A binder at this site on ribosomal protein bL25 from Blochmannia faced a mixed chemical problem: an exposed strand offered backbone hydrogen bonds, while the neighbouring helices and loops set hydrophobic side chains among charged ones.

Target sequence: MLIIKAILRTEIKKSITRKIRKNGGCPAVIYNKNKSPNINVQLSNKDLSHPENVHYFLKNNKVQILINNEFTITAKIQDVQYHPYKSNIIHIDFIHITTQSRS

Starting minibinder, 92 residues: QEDIAFENGFGNFSYLLQEVDSPSALKFILKNLRRNLEELPDAPPEVKEIFRNGIRAAEDGDFDRFKDVAESFGDEAEKNGLADFPLRIRFD

Predicted starting complex, target first:
């Protein structure tokens, strides 16, 4: 399963997300299905635009997100927004998957 | 690695078409391409026609033609300032 590095973001203002994109980052949101708050992160657009990752996303929509090099969550890719004429990703929505394993 | 990266958002669909290995994968790509065309309501007719040519090439499995269309779309989208119309892949 692909592991994606992410950094938590505490500020979600529009001006901050524009600055993230200018600095080569990709804002993303990890949605929880129920009552838990969304998790706002940023990813590296350079890493995400690599063909191996694009190929993986399209064949396998489940990933592990390593947040702040500290903890991982399993998530499903819901929506990817690509720039129409540049090779960068504008935004990603993930859905958190709660894995219930007894093994 | 660096030489394989797509130059524009439409080119990501071209990469997808290269990796199609089933009818359901092609159906997923076409579904997404058609959705994106619907989201370009005020785009100039020439940009929409390039997009339609891409859909036709994908339907025909004409991979080389789809790549040519992707390059043309990128040029016309930039010329027409279409940065406010992201190309989306939805996993539903």
């Amino acid at each position: 399963m692909l592991i994606i590095k992410a950094i938590l973001r505490t500020e979600i203002k529009k001006s901050i997300t524009r600055k993230i994109r200018k600095n080569g980052g990709c804002p993303a949101v990890i949605y929880n299905k129920n009552k838990s708050p969304n998790i706002n992160v940023q990813l590296s657009n350079k890493d995400l635009s690599h063909p191996e990752n694009v190929h993986y996303f399209l064949k396998n929509n489940k990933v592990q997100i390593l947040i702040n090099n500290e903890f991982t969550i399993t998530a499903k890719i819901q929506d990817v927004q690509y720039h129409p004429y540049k090779s960068n990703i504008i935004h990603i929505d993930f859905i958190h998957i709660t894995t219930q394993s007894r093994s | 690695q660096e030489d394989i990266a797509f130059e524009n958002g439409f080119g990501n669909f071209s990469y997808l078409l290269q990796e199609v290995d089933s009818p359901s994968a092609l159906k997923f790509i076409l579904k997404n391409l058609r959705r994106n065309l619907e989201e370009l309501p005020d785009a100039p007719p020439e940009v929409k026609e390039i997009f339609r040519n891409g859909i036709r090439a994908a339907e025909d499995g004409d991979f080389d033609r789809f790549k040519d269309v992707a390059e043309s779309f990128g040029d016309e989208a930039e010329k027409n300032g279409l940065a406010d119309f992201p190309l989306r892949i939805r996993f539903d």

All structures and binding effects described here were computed, not measured. Each step modified the template, meaning the best design up to that point.

## Step 1: Positions 19, 78, 90 and 91

Binder glutamates 19 and 78 were changed to aspartate, arginine 90 to glutamine and phenylalanine 91 to serine. The glutamates had touched target His55 and Tyr85, respectively. Arg90 had grazed the target strand, while Phe91 lay against target Phe57, Leu58, Asn61, Ile77 and Gln78.

Predicted affinity was far lower, and no reliable binding geometry emerged. Shortening several contacting side chains together may have removed too much packing.

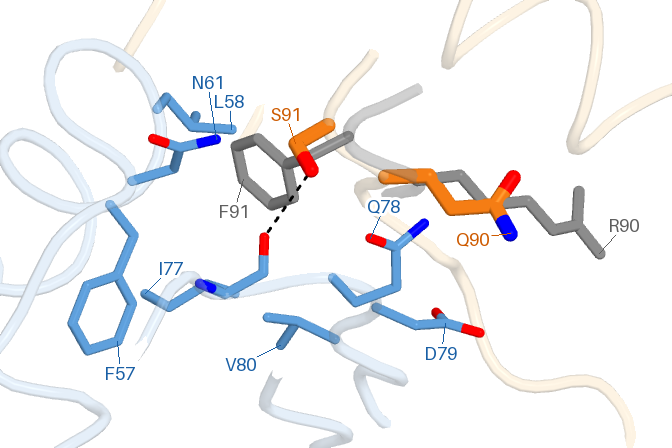
Phenylalanine 91 to serine and arginine 90 to glutamine near target Phe57, Leu58 and Gln78, with old side chains gray, new ones orange and target residues blue. Here and below, any dashes link polar atoms that lie close in one sampled model; the text counts only contacts that most of the models share.

## Step 2: Positions 8, 19, 83 and 91

This step changed asparagine 8 to aspartate, glutamate 19 to tryptophan, alanine 83 to leucine and phenylalanine 91 to arginine. Asn8 and Ala83 had contacted target Tyr85, Glu19 target His55, and Phe91 the patch around target Leu58.

The variant came out far behind in the prediction. It could not be placed reliably, and no single substitution could be blamed.

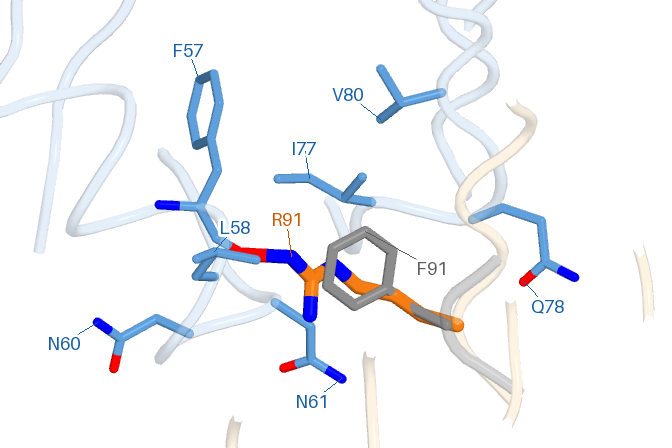
Phenylalanine 91 to arginine near target Phe57, Leu58 and Asn61.

## Step 3: Positions 78 and 90

Glutamate 78, resting against target Tyr85, was changed to aspartate, and arginine 90, brushing target Gln78 and Asp79, to lysine.

The design was predicted to bind worse, with an uncertain geometry. Both charges were preserved, so side-chain length or shape probably mattered.

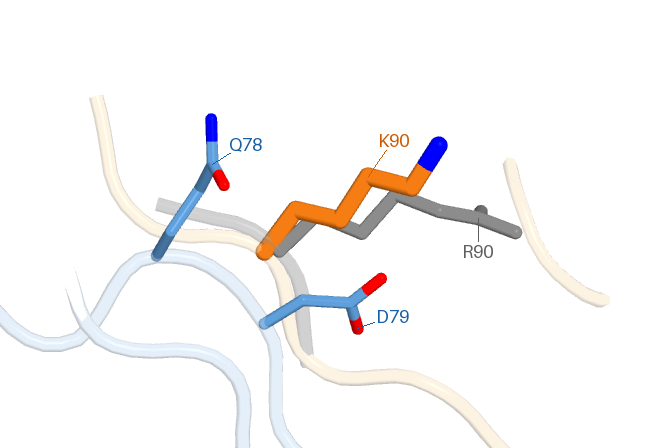
Arginine 90 to lysine beside target Gln78 and Asp79.

## Step 4: Position 83

Alanine 83, a loop residue touching target Tyr85, was changed to glutamate.

Predicted affinity was essentially unchanged, and the substitution was not kept. Glu83 retained the packing and hydrogen-bonded to Tyr85, a gain perhaps offset by the cost of removing water from its carboxylate.

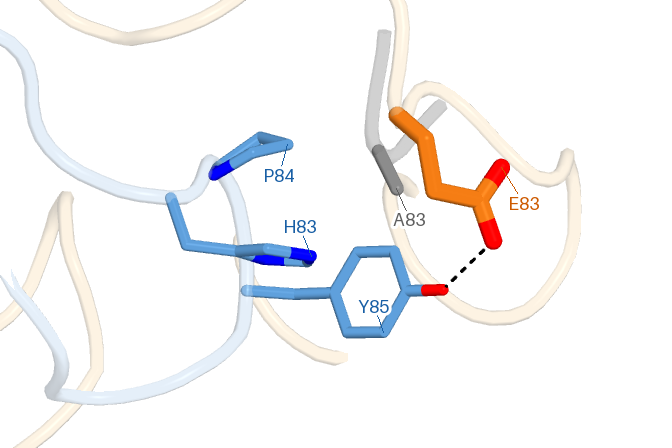
Alanine 83 to glutamate beside target Pro84 and Tyr85.

## Step 5: Positions 87 and 91

In the binder strand, leucine 87 was changed to glutamine and phenylalanine 91 to glutamate. Their backbones had paired with target Tyr82 and Gln78, and they had rested on target Pro84 and the Leu58 patch, respectively.

The pair was predicted to destabilize the complex greatly, leaving no dependable structure. Lost hydrophobic contact or an ill-suited negative charge may have contributed.

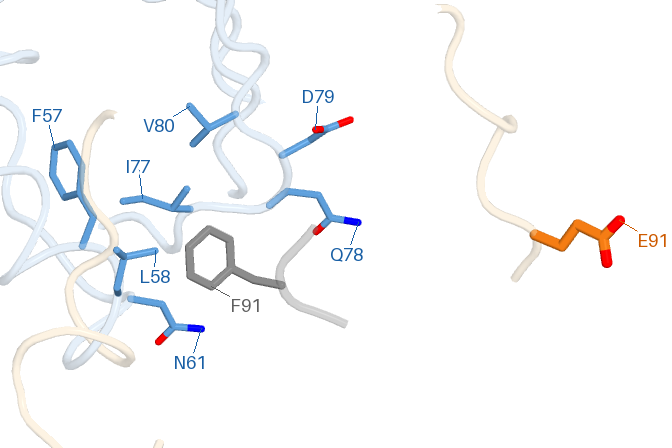
Phenylalanine 91 to glutamate, overlaid on the earlier complex, near target Phe57, Leu58 and Gln78.

## Step 6: Positions 12, 73, 86 and 88

The substitutions were asparagine 12 to histidine, phenylalanine 73 to isoleucine, proline 86 to alanine and arginine 88 to glutamine. Asn12 had contacted target Tyr82, Phe73 and Pro86 had skimmed target Pro84, and Arg88 had formed a salt bridge with target Asp79.

Predicted affinity was much lower, and the binder's placement was unresolved. Losing the salt bridge was one plausible cause, and disturbing the binder's fold another.

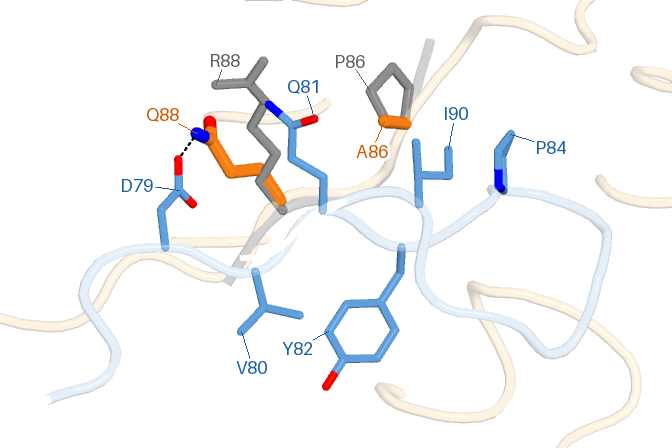
Arginine 88 to glutamine and proline 86 to alanine near target Asp79, Gln81 and Pro84.

## Step 7: Positions 19 and 74

Glutamate 19, hydrogen-bonded to target His55, was changed to glutamine, and glycine 74, just within reach of target Tyr85, to phenylalanine.

This variant was predicted to bind far worse and gave no trustworthy arrangement. A phenyl ring may not have fitted where glycine had been.

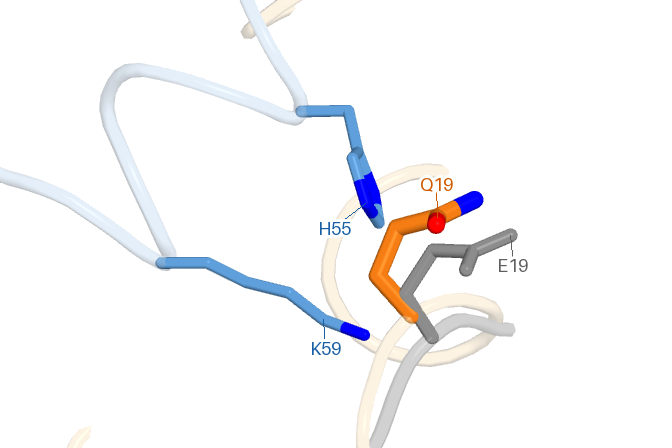
Glutamate 19 to glutamine, overlaid on the earlier complex, near target His55 and Lys59.

## Step 8: Position 91

Phenylalanine 91, which covered the patch around target Phe57, Leu58 and Ile77, was changed to arginine alone.

The design came out ahead in the prediction and became the template. Arg91 kept the backbone pairing with target Gln78 and hydrogen-bonded to the backbone of target Leu58 and Asn60. Its guanidinium group probably satisfied carbonyl oxygens that a phenyl ring could not. The loss in step 2 therefore seemed to depend on the accompanying substitutions.

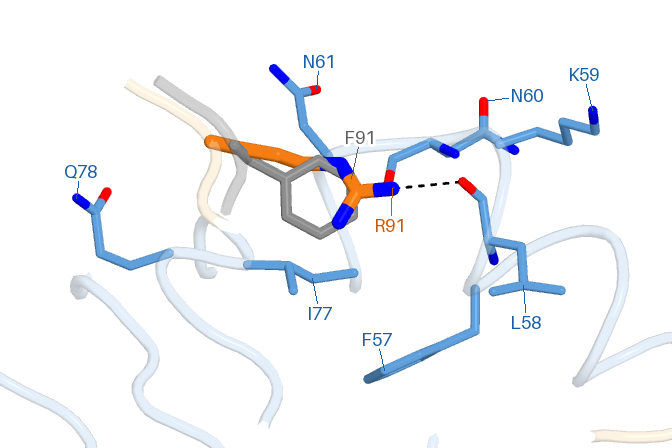
Phenylalanine 91 to arginine near target Leu58, Asn60 and Gln78.

## Step 9: Positions 83 and 87

Alanine 83 was changed to glycine and leucine 87 to phenylalanine. They had leaned on target Tyr85 and Pro84, respectively.

Predicted affinity was lower. Gly83 made only glancing contact, and Phe87 kept its backbone bond to target Tyr82 but lost the contact with Pro84. Poorer packing around this target loop was the likely reason.

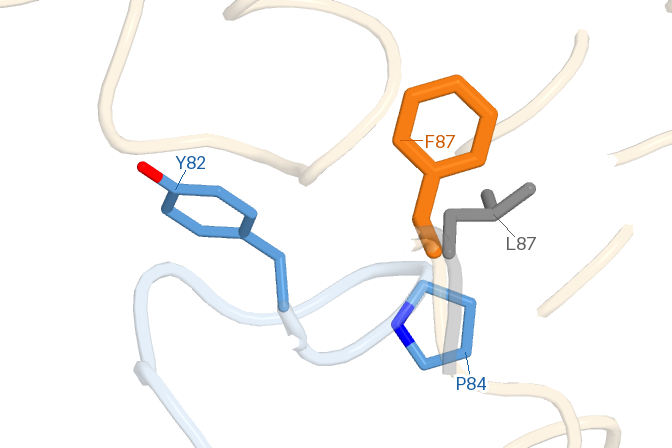
Leucine 87 to phenylalanine beside target Tyr82 and Pro84.

## Step 10: Position 78

Glutamate 78, lying against target Tyr85, was changed to arginine.

The variant finished level in the prediction and was not adopted. Arg78 still contacted the tyrosine and added a hydrogen bond to its backbone, suggesting that reach mattered more here than charge.

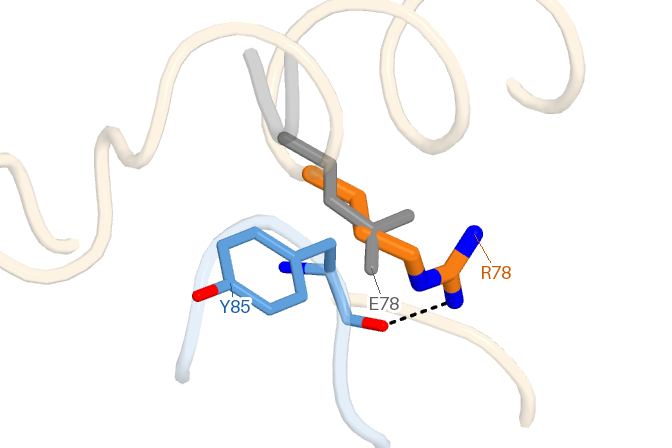
Glutamate 78 to arginine beside target Tyr85.

## Step 11: Positions 19 and 25

Glutamate 19, by now salt-bridged to target Lys59, was changed to glutamine, and alanine 25, which had no persistent target contact, to glutamate.

Together they were predicted to stabilize the complex, and both were carried forward. Glu25 took over the salt bridge, while Gln19 bonded to Lys59 through its backbone. The lysine may have been better served by an acid on this neighbouring helix. The result also pointed to Phe74 as the likelier problem in step 7.

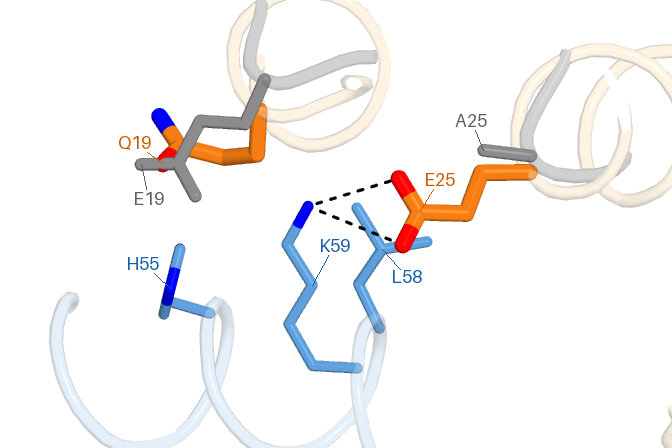
Glutamate 19 to glutamine and alanine 25 to glutamate near target His55 and Lys59, with the old binder overlaid on the new complex.

## Step 12: Position 88

Arginine 88, which paired with target Asp79 and lay against target Gln81, was changed to aspartate.

The design was predicted to bind far worse, with no credible geometry. Replacing a salt bridge with facing negative charges probably disrupted the strand pairing.

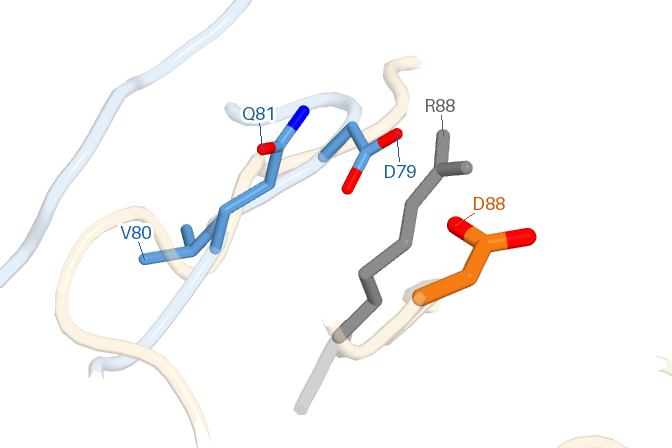
Arginine 88 to aspartate, overlaid on the earlier complex, near target Asp79 and Gln81.

## Step 13: Positions 8 and 16

Asparagine 8, next to target Tyr85, was changed to isoleucine, and leucine 16, against target Leu58, to phenylalanine.

The prediction put this variant far behind, without a reliable complex. The larger ring may have crowded Leu58, although its effect was not isolated.

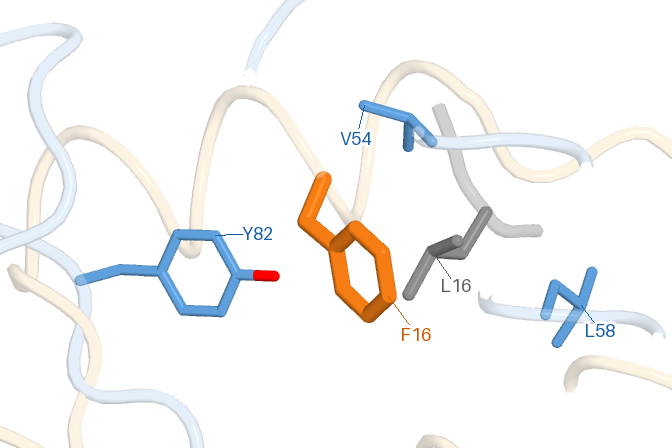
Leucine 16 to phenylalanine, overlaid on the earlier complex, near target Val54, Leu58 and Tyr82.

## Step 14: Positions 6, 7, 8 and 78

This step changed phenylalanine 6 to arginine, glutamate 7 to lysine, asparagine 8 to tyrosine and glutamate 78 to leucine. Phe6 had touched target Val54, Glu7 had shared a backbone bond with target Ser87, and the others had contacted target Tyr85.

Predicted affinity was far lower, and the new contacts could not be established. Added positive charge near target Lys86 was one possible cause.

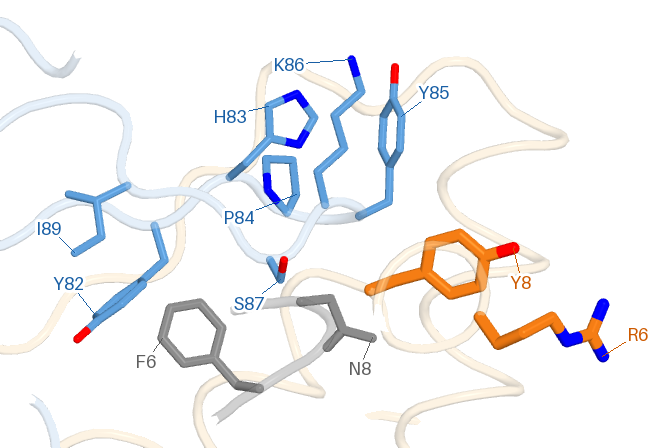
Asparagine 8 to tyrosine and phenylalanine 6 to arginine near target Tyr85, Lys86 and Ser87.

## Step 15: Positions 2, 5, 7 and 25

Glutamate 2 was changed to arginine, alanine 5 to leucine, glutamate 7 to aspartate and glutamate 25 to alanine. The first two had made little or no contact, whereas Glu7 had bonded to target Ser87 and Glu25 to target Lys59.

The set was predicted to destabilize the complex. Both bonds disappeared, as did that from binder Gln19 to Lys59, and Arg2 and Leu5 made no lasting contact. These uncompensated losses probably explained the decline.

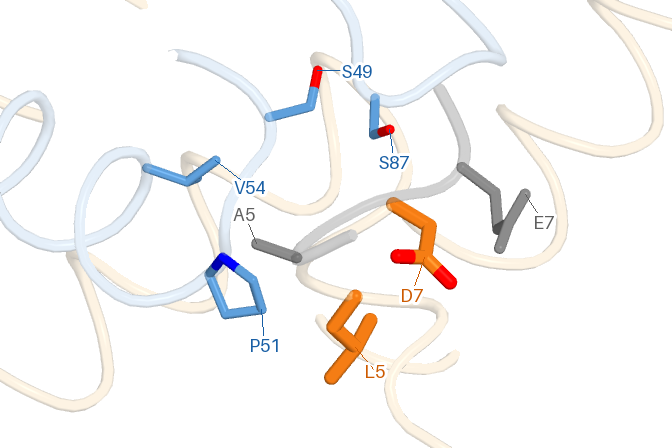
Glutamate 7 to aspartate and alanine 5 to leucine near target Val54 and Ser87.

## Step 16: Positions 6, 8, 10 and 83

The substitutions were phenylalanine 6 to leucine, asparagine 8 to lysine, phenylalanine 10 to histidine and alanine 83 to aspartate. Phe6 had contacted target Val54, Asn8 and Ala83 target Tyr85, and Phe10, faintly, target Pro84.

Predicted affinity was higher, and all four entered the template. Asp83 packed against and hydrogen-bonded to Tyr85, while the other new residues made little or no contact. Binder Gly9 lost its backbone bond to target His83, but Gly11 gained one to Tyr85, and Asn12 bonded to target Ser49. This rearrangement may have improved the fit, though no substitution could be credited alone.

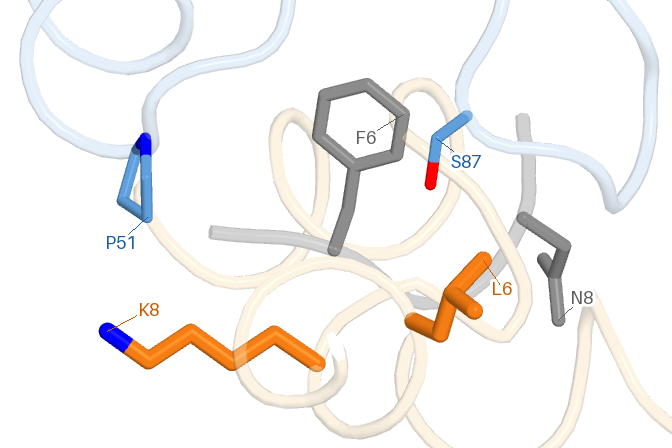
Phenylalanine 6 to leucine and asparagine 8 to lysine near target Pro51 and Ser87, with the old binder overlaid on the new complex.

## Step 17: Positions 2, 6, 74 and 78

Glutamate 2 was changed to arginine, leucine 6 to methionine, glycine 74 to alanine and glutamate 78 to isoleucine. Only Glu78, against target Tyr85, had made more than marginal contact.

The variant was predicted to bind about equally well, so the template stood. Ala74 and Ile78 both met Tyr85, while Arg2 and Met6 had no steady partner. The new packing apparently offered no net advantage.

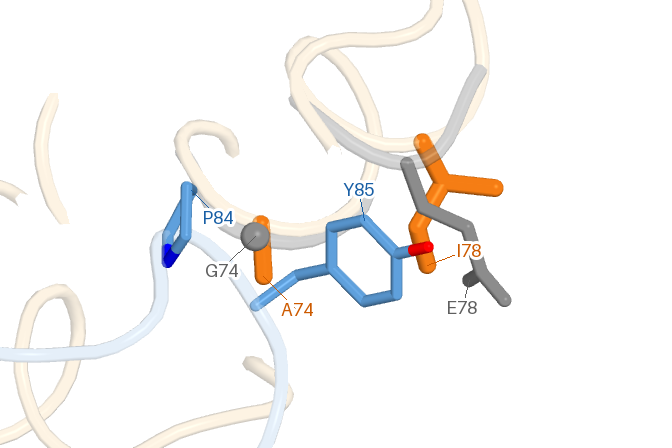
Glycine 74 to alanine and glutamate 78 to isoleucine beside target Pro84 and Tyr85.

## Step 18: Positions 74 and 78

Glycine 74, at the fringe of target Pro84 and Tyr85, was changed to alanine, and glutamate 78, against Tyr85, to phenylalanine.

Predicted affinity hardly moved, and neither substitution was kept. Both new side chains contacted Tyr85, suggesting that an aromatic partner was tolerated but added little.

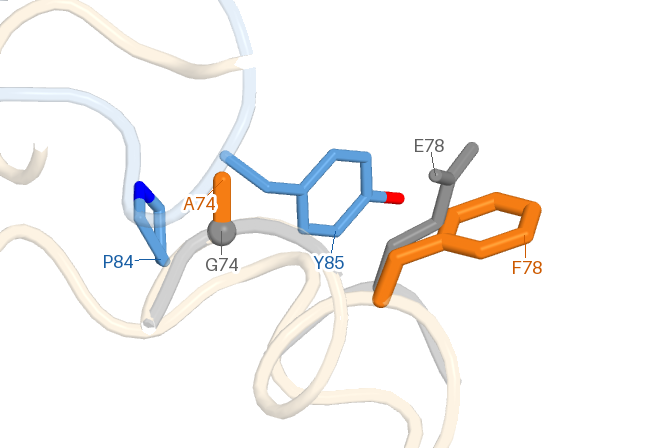
Glycine 74 to alanine and glutamate 78 to phenylalanine beside target Pro84 and Tyr85.

## The resulting design

The best design came from step 16 and was predicted to bind far better than the start. Its new residues were Leu6, Lys8, His10, Gln19, Glu25, Asp83 and Arg91.

Final sequence: QEDIALEKGHGNFSYLLQQVDSPSELKFILKNLRRNLEELPDAPPEVKEIFRNGIRAAEDGDFDRFKDVAESFGDEAEKNGLDDFPLRIRRD

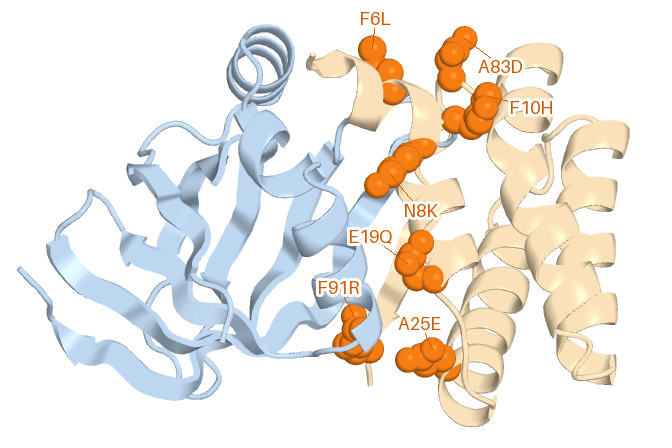
The final complex, with the target pale blue, the binder pale orange and side chains that differ from the start as orange spheres.

The predictions favored a binder strand whose residues 87, 89 and 91 paired with the backbone of target Tyr82, Val80 and Gln78. Along it, the clearest preferences were arginine at 88, opposite target Asp79, and arginine at 91, reaching the target backbone around Leu58. Less directly, they favored leucine at 87 against target Pro84, leucine at 16 against target Leu58, and glutamate at 25 with glutamine at 19 around target Lys59.

Target Tyr85 was held by the backbone of binder Gly11 and by residues 77, 78 and 83. Position 83 accepted alanine or an acid, and position 78 accepted long charged or hydrophobic side chains. The predictions argued most clearly against an acid at 88 and, from combined substitutions only, against serine or glutamate at 91, aspartate at 78, glycine at 83 and phenylalanine at 16, 74 or 87.